User: What chemical problem does the site on this dirigent-like protein from Solirubrobacter pose for a minibinder?

Target: MLNHTLRTVAAAAALALIPAASASAAGKTETLRFFSKTDQITHTHADGTVVTDLSTPPVAGDRLDIYASDFAGDHKRHAKKATASEHVVCLFTAASPEPDCTSHVALGGSLLVFHGDPAVVIGGAGKYLGATGRVVSNKTVGDSNDSDVVAKITLRASKSVR

Starting binder: MKKKKILILKINLMFKRVPFKIPIEELVKNKKPVFGIFNPETGKYVLLLTYDPETGKVKPEVFNEDGDLLNINLDGKFSTEIVEED

A model of the two together, with the target as the first chain:
Amino acid sequence: MLNHTLRTVAAAAALALIPAASASAAGKTETLRFFSKTDQITHTHADGTVVTDLSTPPVAGDRLDIYASDFAGDHKRHAKKATASEHVVCLFTAASPEPDCTSHVALGGSLLVFHGDPAVVIGGAGKYLGATGRVVSNKTVGDSNDSDVVAKITLRASKSVR
Amino acid sequence: MKKKKILILKINLMFKRVPFKIPIEELVKNKKPVFGIFNPETGKYVLLLTYDPETGKVKPEVFNEDGDLLNINLDGKFSTEIVEED
């Protein structure tokens, strides 16, 4: 699908370019399959102090930030270049034995936001504005921090091309 | 010459696994929990994982604000494994 850019100003004020969105069938479901490779894990105390290793598990008030590169496919066969960038934020609180986690997946200029366990779509942008969905499979690759992830995404109802 | 035993605690965080490597000798010597979420306002744990050296197992426990043990299933949230390092 071609995006095309609209200009709102030919001269000084004028160069707002608006890509055309494609029309699609209402409620189309997509399956996203990623090999998710963990790049970095950061552990931060409530006071902002960064913990320098992962031999000390979090306490209440702490957060973990997990950065990953997602490659279309799975660990055995996947794209050579990352298809998405992923950032997971987990907050540990005294309110629950389970941390509060949100994942932000940036792909192709669009965004998907997942929350919780089981992970469900709570937001999106671009192609995924108004999308719903969930992670349906998450399998750790051996003893690594990496996983094969499958999500099913339902796009919002299509609209006219802009 | 003795191999060092390491407890690997993995915390499942949505579709991510975060490993923590804890020398078992430090847990036993210092009588420390593997992992705990302590609530300083109540003075009690919300969540506590304890290593038992006699059985070699980790016991997860969840507590309410009064310190009563709750019967809550934590299956799939944590995994522990003991490995030896040279």

Expert: The binder has to cover greasy strands and proline-rich loops while accommodating the polar and acidic groups among them. At the start, binder residues 13 to 16 lie against the target's strands, and binder F20 and F35 meet the loop around target P57. All structures and binding changes here are computed by a structure prediction model, not measured.

User: Is the M14G variant predicted to bind worse than the starting design?

Expert: Yes, it is worse. Binder M14 sits in a loop and rests against target C101 to S103, F114 to G116, and A119. Glycine gives up that packing and makes only a backbone hydrogen bond to target N138. Its binder neighbors F15 and K16 shift their contacts, apparently without compensating.

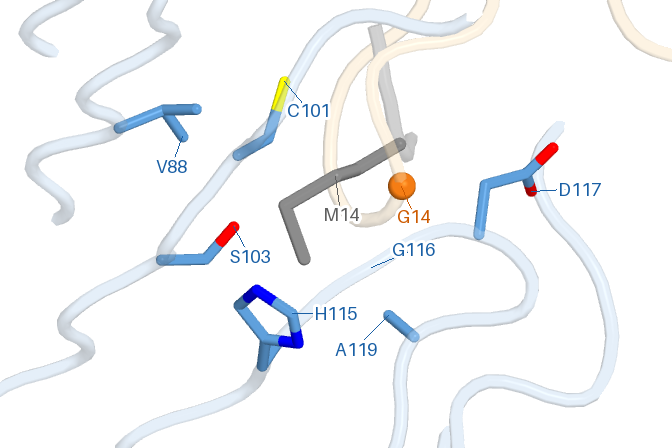
M14G near target C101, S103 and H115, with the old side chain gray, the new one orange and target residues blue. Each close-up shows one of several predicted models, with close polar atoms joined by dashes; the text follows the consensus of the predictions, so the two can differ.

User: Is F15A predicted to bind more strongly?

Expert: No, it appears to bind far more weakly, and the model cannot place it reliably. The binder's loop residue F15 packs against target E86, S103, A119, V135, N138 and V149. A methyl group probably leaves too much of that space empty.

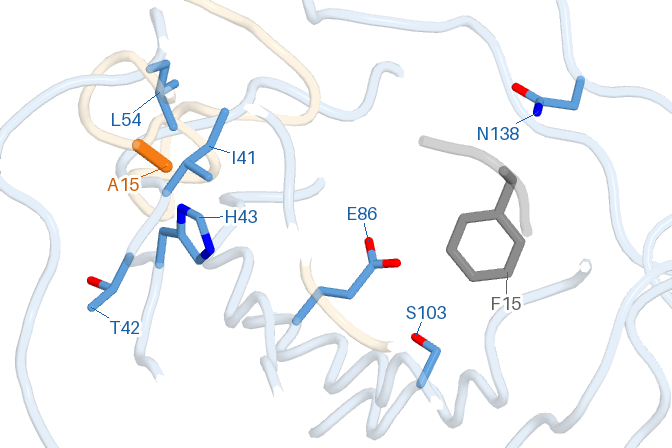
F15A overlaid on the earlier pose, with target E86, S103 and N138.

User: How does M14E change predicted binding?

Expert: It erodes binding severely, leaving no dependable pose. Glutamate would bring a negative charge into methionine's largely uncharged surroundings, close to target D117, which is plausibly costly.

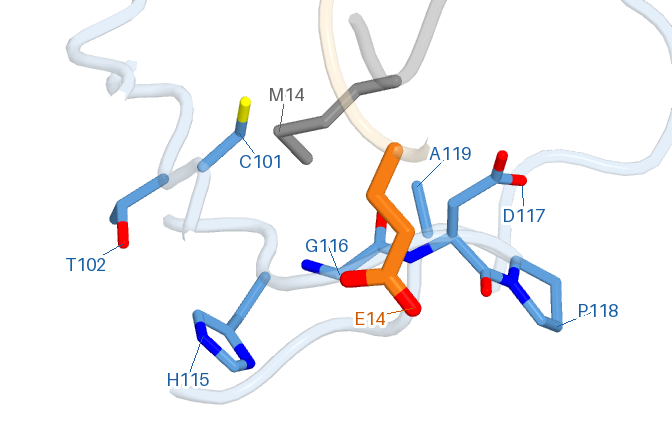
M14E overlaid on the earlier pose, with target C101, H115 and D117.

User: Is L13I expected to bind worse than the running best, still the starting design?

Expert: Yes, far worse, with no trustworthy placement. Binder L13, on the first strand, nestles against target C90, P99 and C101. Isoleucine is equally greasy but branches nearer the backbone, so shape seems to matter here.

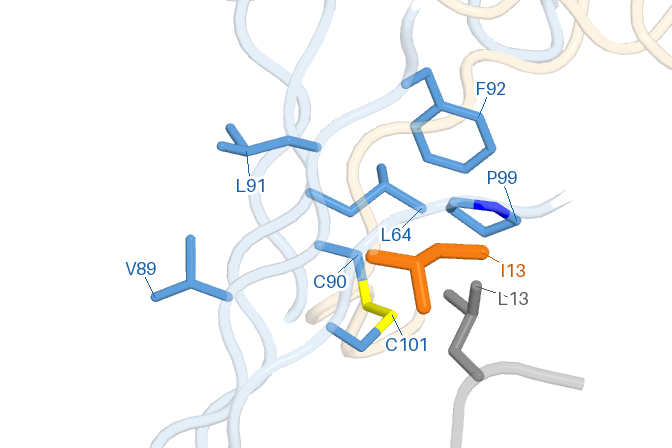
L13I overlaid on the earlier pose, with target C90, P99 and C101.

User: Is M14R predicted to bind more strongly?

Expert: No, it appears to bind more weakly. Arginine forms a salt bridge with target D117 and a backbone hydrogen bond to target N138, but methionine's broad packing disappears, as does the bridge from binder K16 to target E86. The new charge pair seems a poor trade.

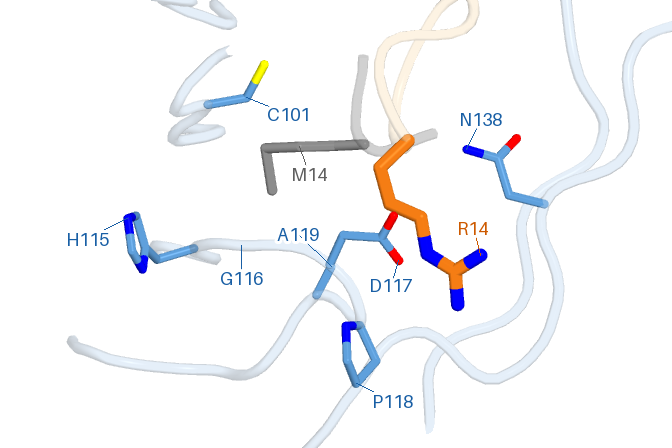
M14R with target H115, D117 and N138.

User: What does K10E do to predicted binding?

Expert: It boosts binding and becomes the running best. Binder K10, on the first strand, only grazes target D143, and glutamate has no lasting target contact. Binder V18 also loses touch with target L64, so the contacts do not explain the gain.

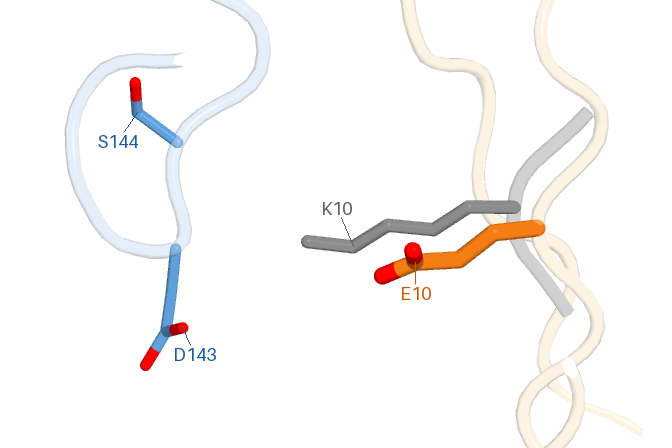
K10E with target D143 and S144.

User: Is K16H, added to K10E, predicted to be worse than the running best?

Expert: Yes, far worse, and the model settles on no pose. In this design binder K16, on the second strand, hydrogen-bonds to target S36 and leans on target I66. Histidine is shorter and stiffer, but without a pose the cause is unclear.

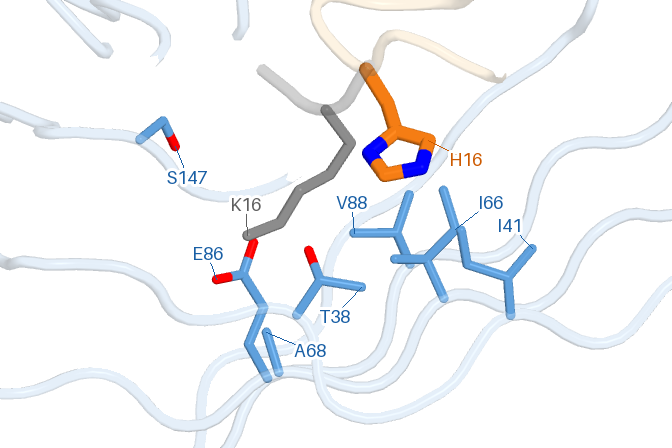
K16H overlaid on the earlier pose, with target T38, I66 and E86.

User: Is M14G predicted to strengthen binding with E10 in place?

Expert: No, it appears far weaker, now without a credible pose. It again removes the side chain lying against target C101, F114 and H115, supporting the idea that this packing helps anchor the binder's loop.

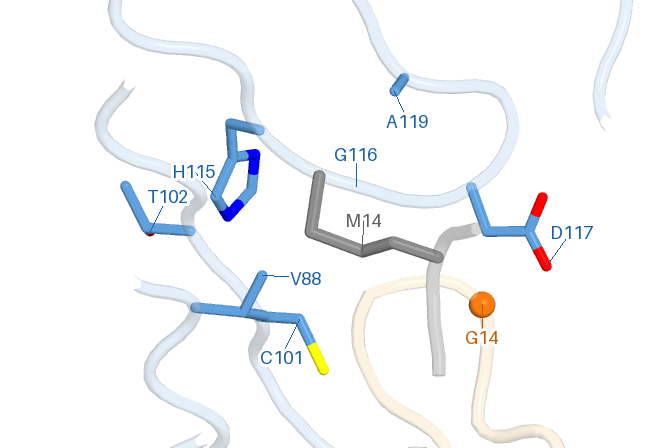
M14G overlaid on the earlier pose, with target C101, H115 and A119.

User: How does K16F affect predicted binding?

Expert: It erodes binding sharply, and the binder's placement becomes uncertain. Phenylalanine could in principle pack against target I66, but its side chain cannot replace lysine's hydrogen bond to target S36, which may be part of the cost.

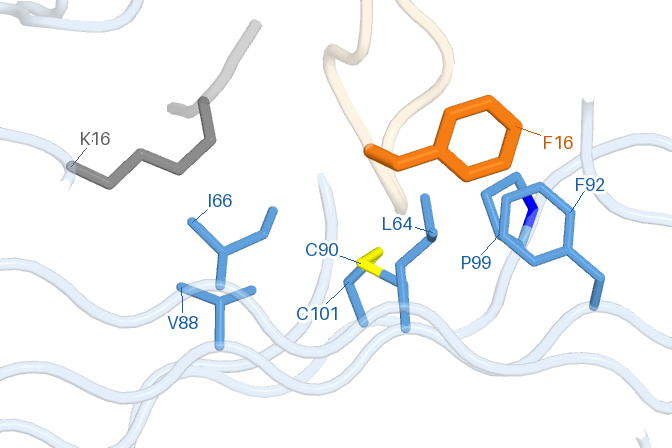
K16F overlaid on the earlier pose, with target I66, V88 and C90.

User: Is K77F expected to bind worse than the running best?

Expert: Yes, it is worse. From a binder loop, K77 forms salt bridges with target E98 and D117. Phenylalanine touches target E98 and P99 but pairs with neither charge, suggesting that this acidic patch prefers a positive partner.

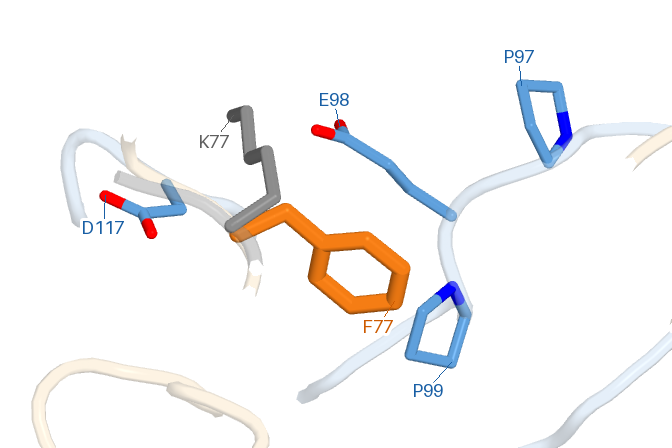
K77F with target E98, P99 and D117.

User: Is R17Y predicted to bind more strongly?

Expert: No, it appears far weaker, with no reliable binding arrangement. Binder R17, on the second strand, lies against target T140 and D143 and hydrogen-bonds to the backbone of target D143 and S144. A rigid tyrosine probably cannot reproduce arginine's reach and array of donors.

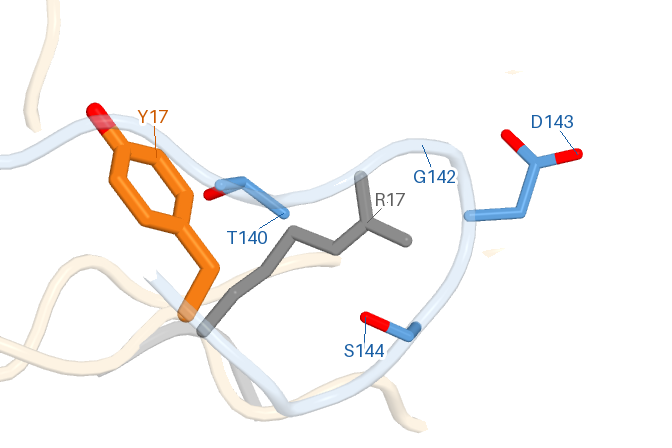
R17Y with target T140, D143 and S144.

User: How does E10Y change predicted binding?

Expert: It boosts binding, so Y10 replaces E10 in the running best. Neither residue holds a steady contact with the target, though binder K16 now packs against target V88. Tyrosine suits strands and might steady the binder, but that is conjecture.

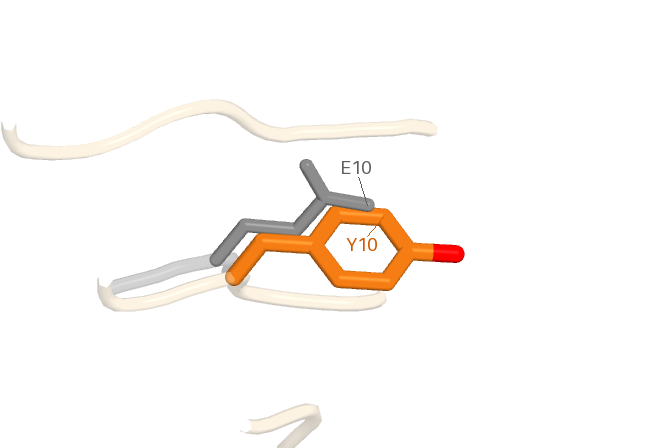
E10Y, with no target residue close enough to be drawn.

User: Is I37M predicted to be worse than the running best?

Expert: No, it is about equivalent, and I37 stays. On the binder's third strand, isoleucine packs against target V59 and F92. Methionine keeps both and adds target A60, while binder F15 and K16 slip off target F114 and V88, respectively. Either greasy side chain seems adequate.

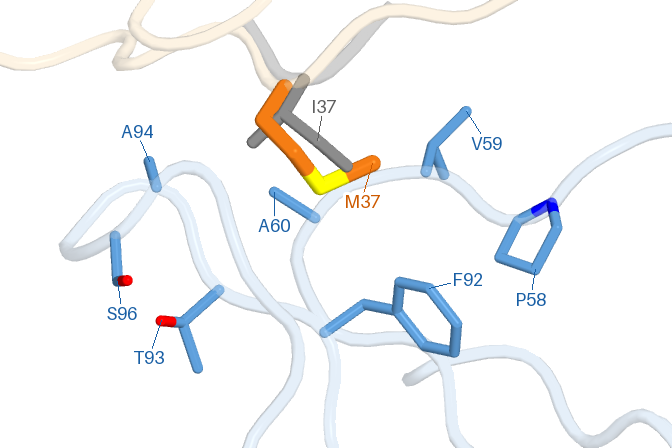
I37M with target V59, A60 and F92.

User: Is I37T predicted to bind more strongly?

Expert: No, it appears to bind far more weakly. Threonine leaves target V59 and F92 and touches target A94 instead. Elsewhere, binder V46 loses target A94, and binder K16 trades target E86 and V88 for new hydrogen bonds. Threonine is probably too small and polar for this patch.

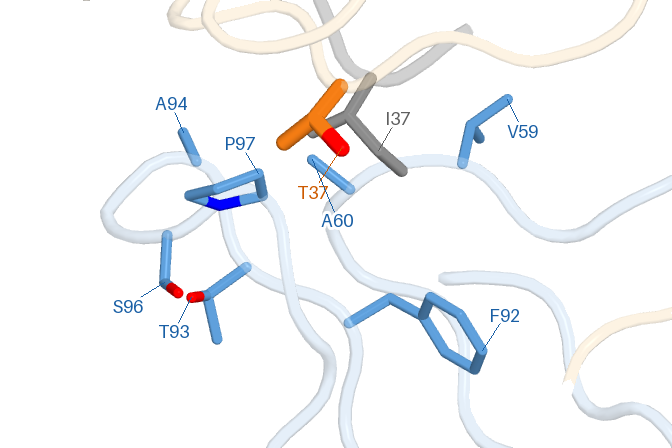
I37T with target V59, F92 and A94.

User: What does K16H do to predicted binding with Y10 in place?

Expert: It boosts binding and is carried forward. Lysine's hydrogen bond to target S36 and salt bridge to target E86 give way to histidine's hydrogen bonds with target S36, T38 and E86, while packing on target I66 remains. Binder L13 and F15 gain target F92 and F34, respectively, and binder R17 pairs its backbone with that of target N145, though binder M14 loses target T102.

Histidine can both donate and accept hydrogen bonds, which may suit this polar cluster. Yet the same edit fares far worse alongside E10, so its value depends on the background, in a way the contacts leave unexplained.

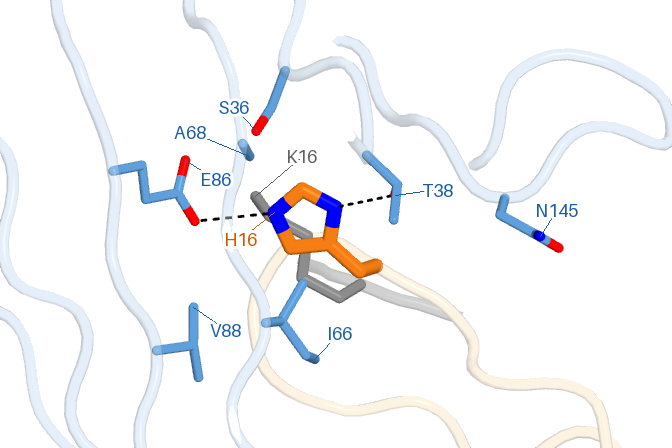
K16H with target S36, T38, I66 and E86.

User: Is K21R expected to bind worse than the running best?

Expert: No, it is about equivalent, and K21 stays. Either residue, on the binder's second strand, makes a backbone-to-backbone hydrogen bond with target L54, which should depend little on the side chain.

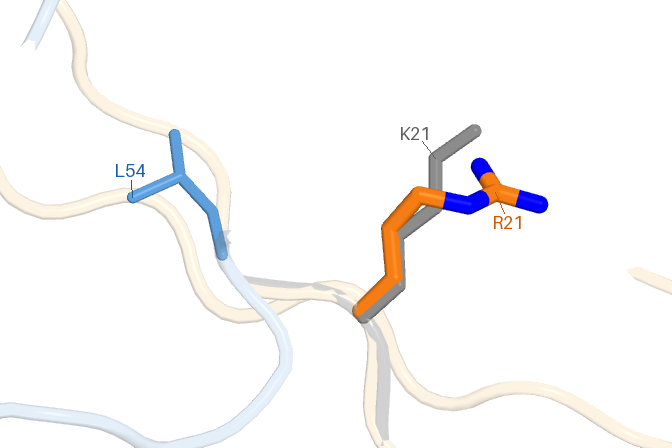
K21R with target L54.

User: Which candidate comes out best overall?

Expert: The one carrying K10Y/K16H relative to the start. It is predicted to bind far better than the starting design, with a confidently modelled interface.

Final binder: MKKKKILILYINLMFHRVPFKIPIEELVKNKKPVFGIFNPETGKYVLLLTYDPETGKVKPEVFNEDGDLLNINLDGKFSTEIVEED

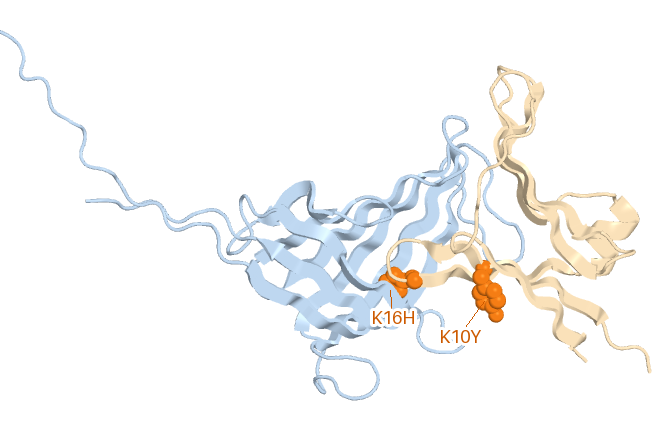
The final complex, with the target pale blue, the binder pale orange and the side chains that differ from the start as orange spheres.

User: What does this target want from a binder?

Expert: The predictions favor a closely fitted run at binder positions 13 to 17: leucine against target C90 and C101, methionine against target F114 and H115, phenylalanine against target V135 and V149, histidine among target S36, T38 and E86, and arginine along the backbone of target D143 and S144. Histidine is favored only alongside binder Y10, which itself makes no steady target contact; with E10, lysine does better.

They also favor a sizeable nonpolar side chain at binder position 37 for target V59 and F92, and a positive one at 77 for target E98 and D117. Binder position 21 contributes through its backbone and accepts lysine or arginine. Binder F20 and F35 cover target P57 and P58, but no candidate tests them.

In the binder, the predictions argue against isoleucine at 13, glycine or a charge at 14, shrinking 15, phenylalanine at 16 or 77, tyrosine at 17, and a small polar residue at 37.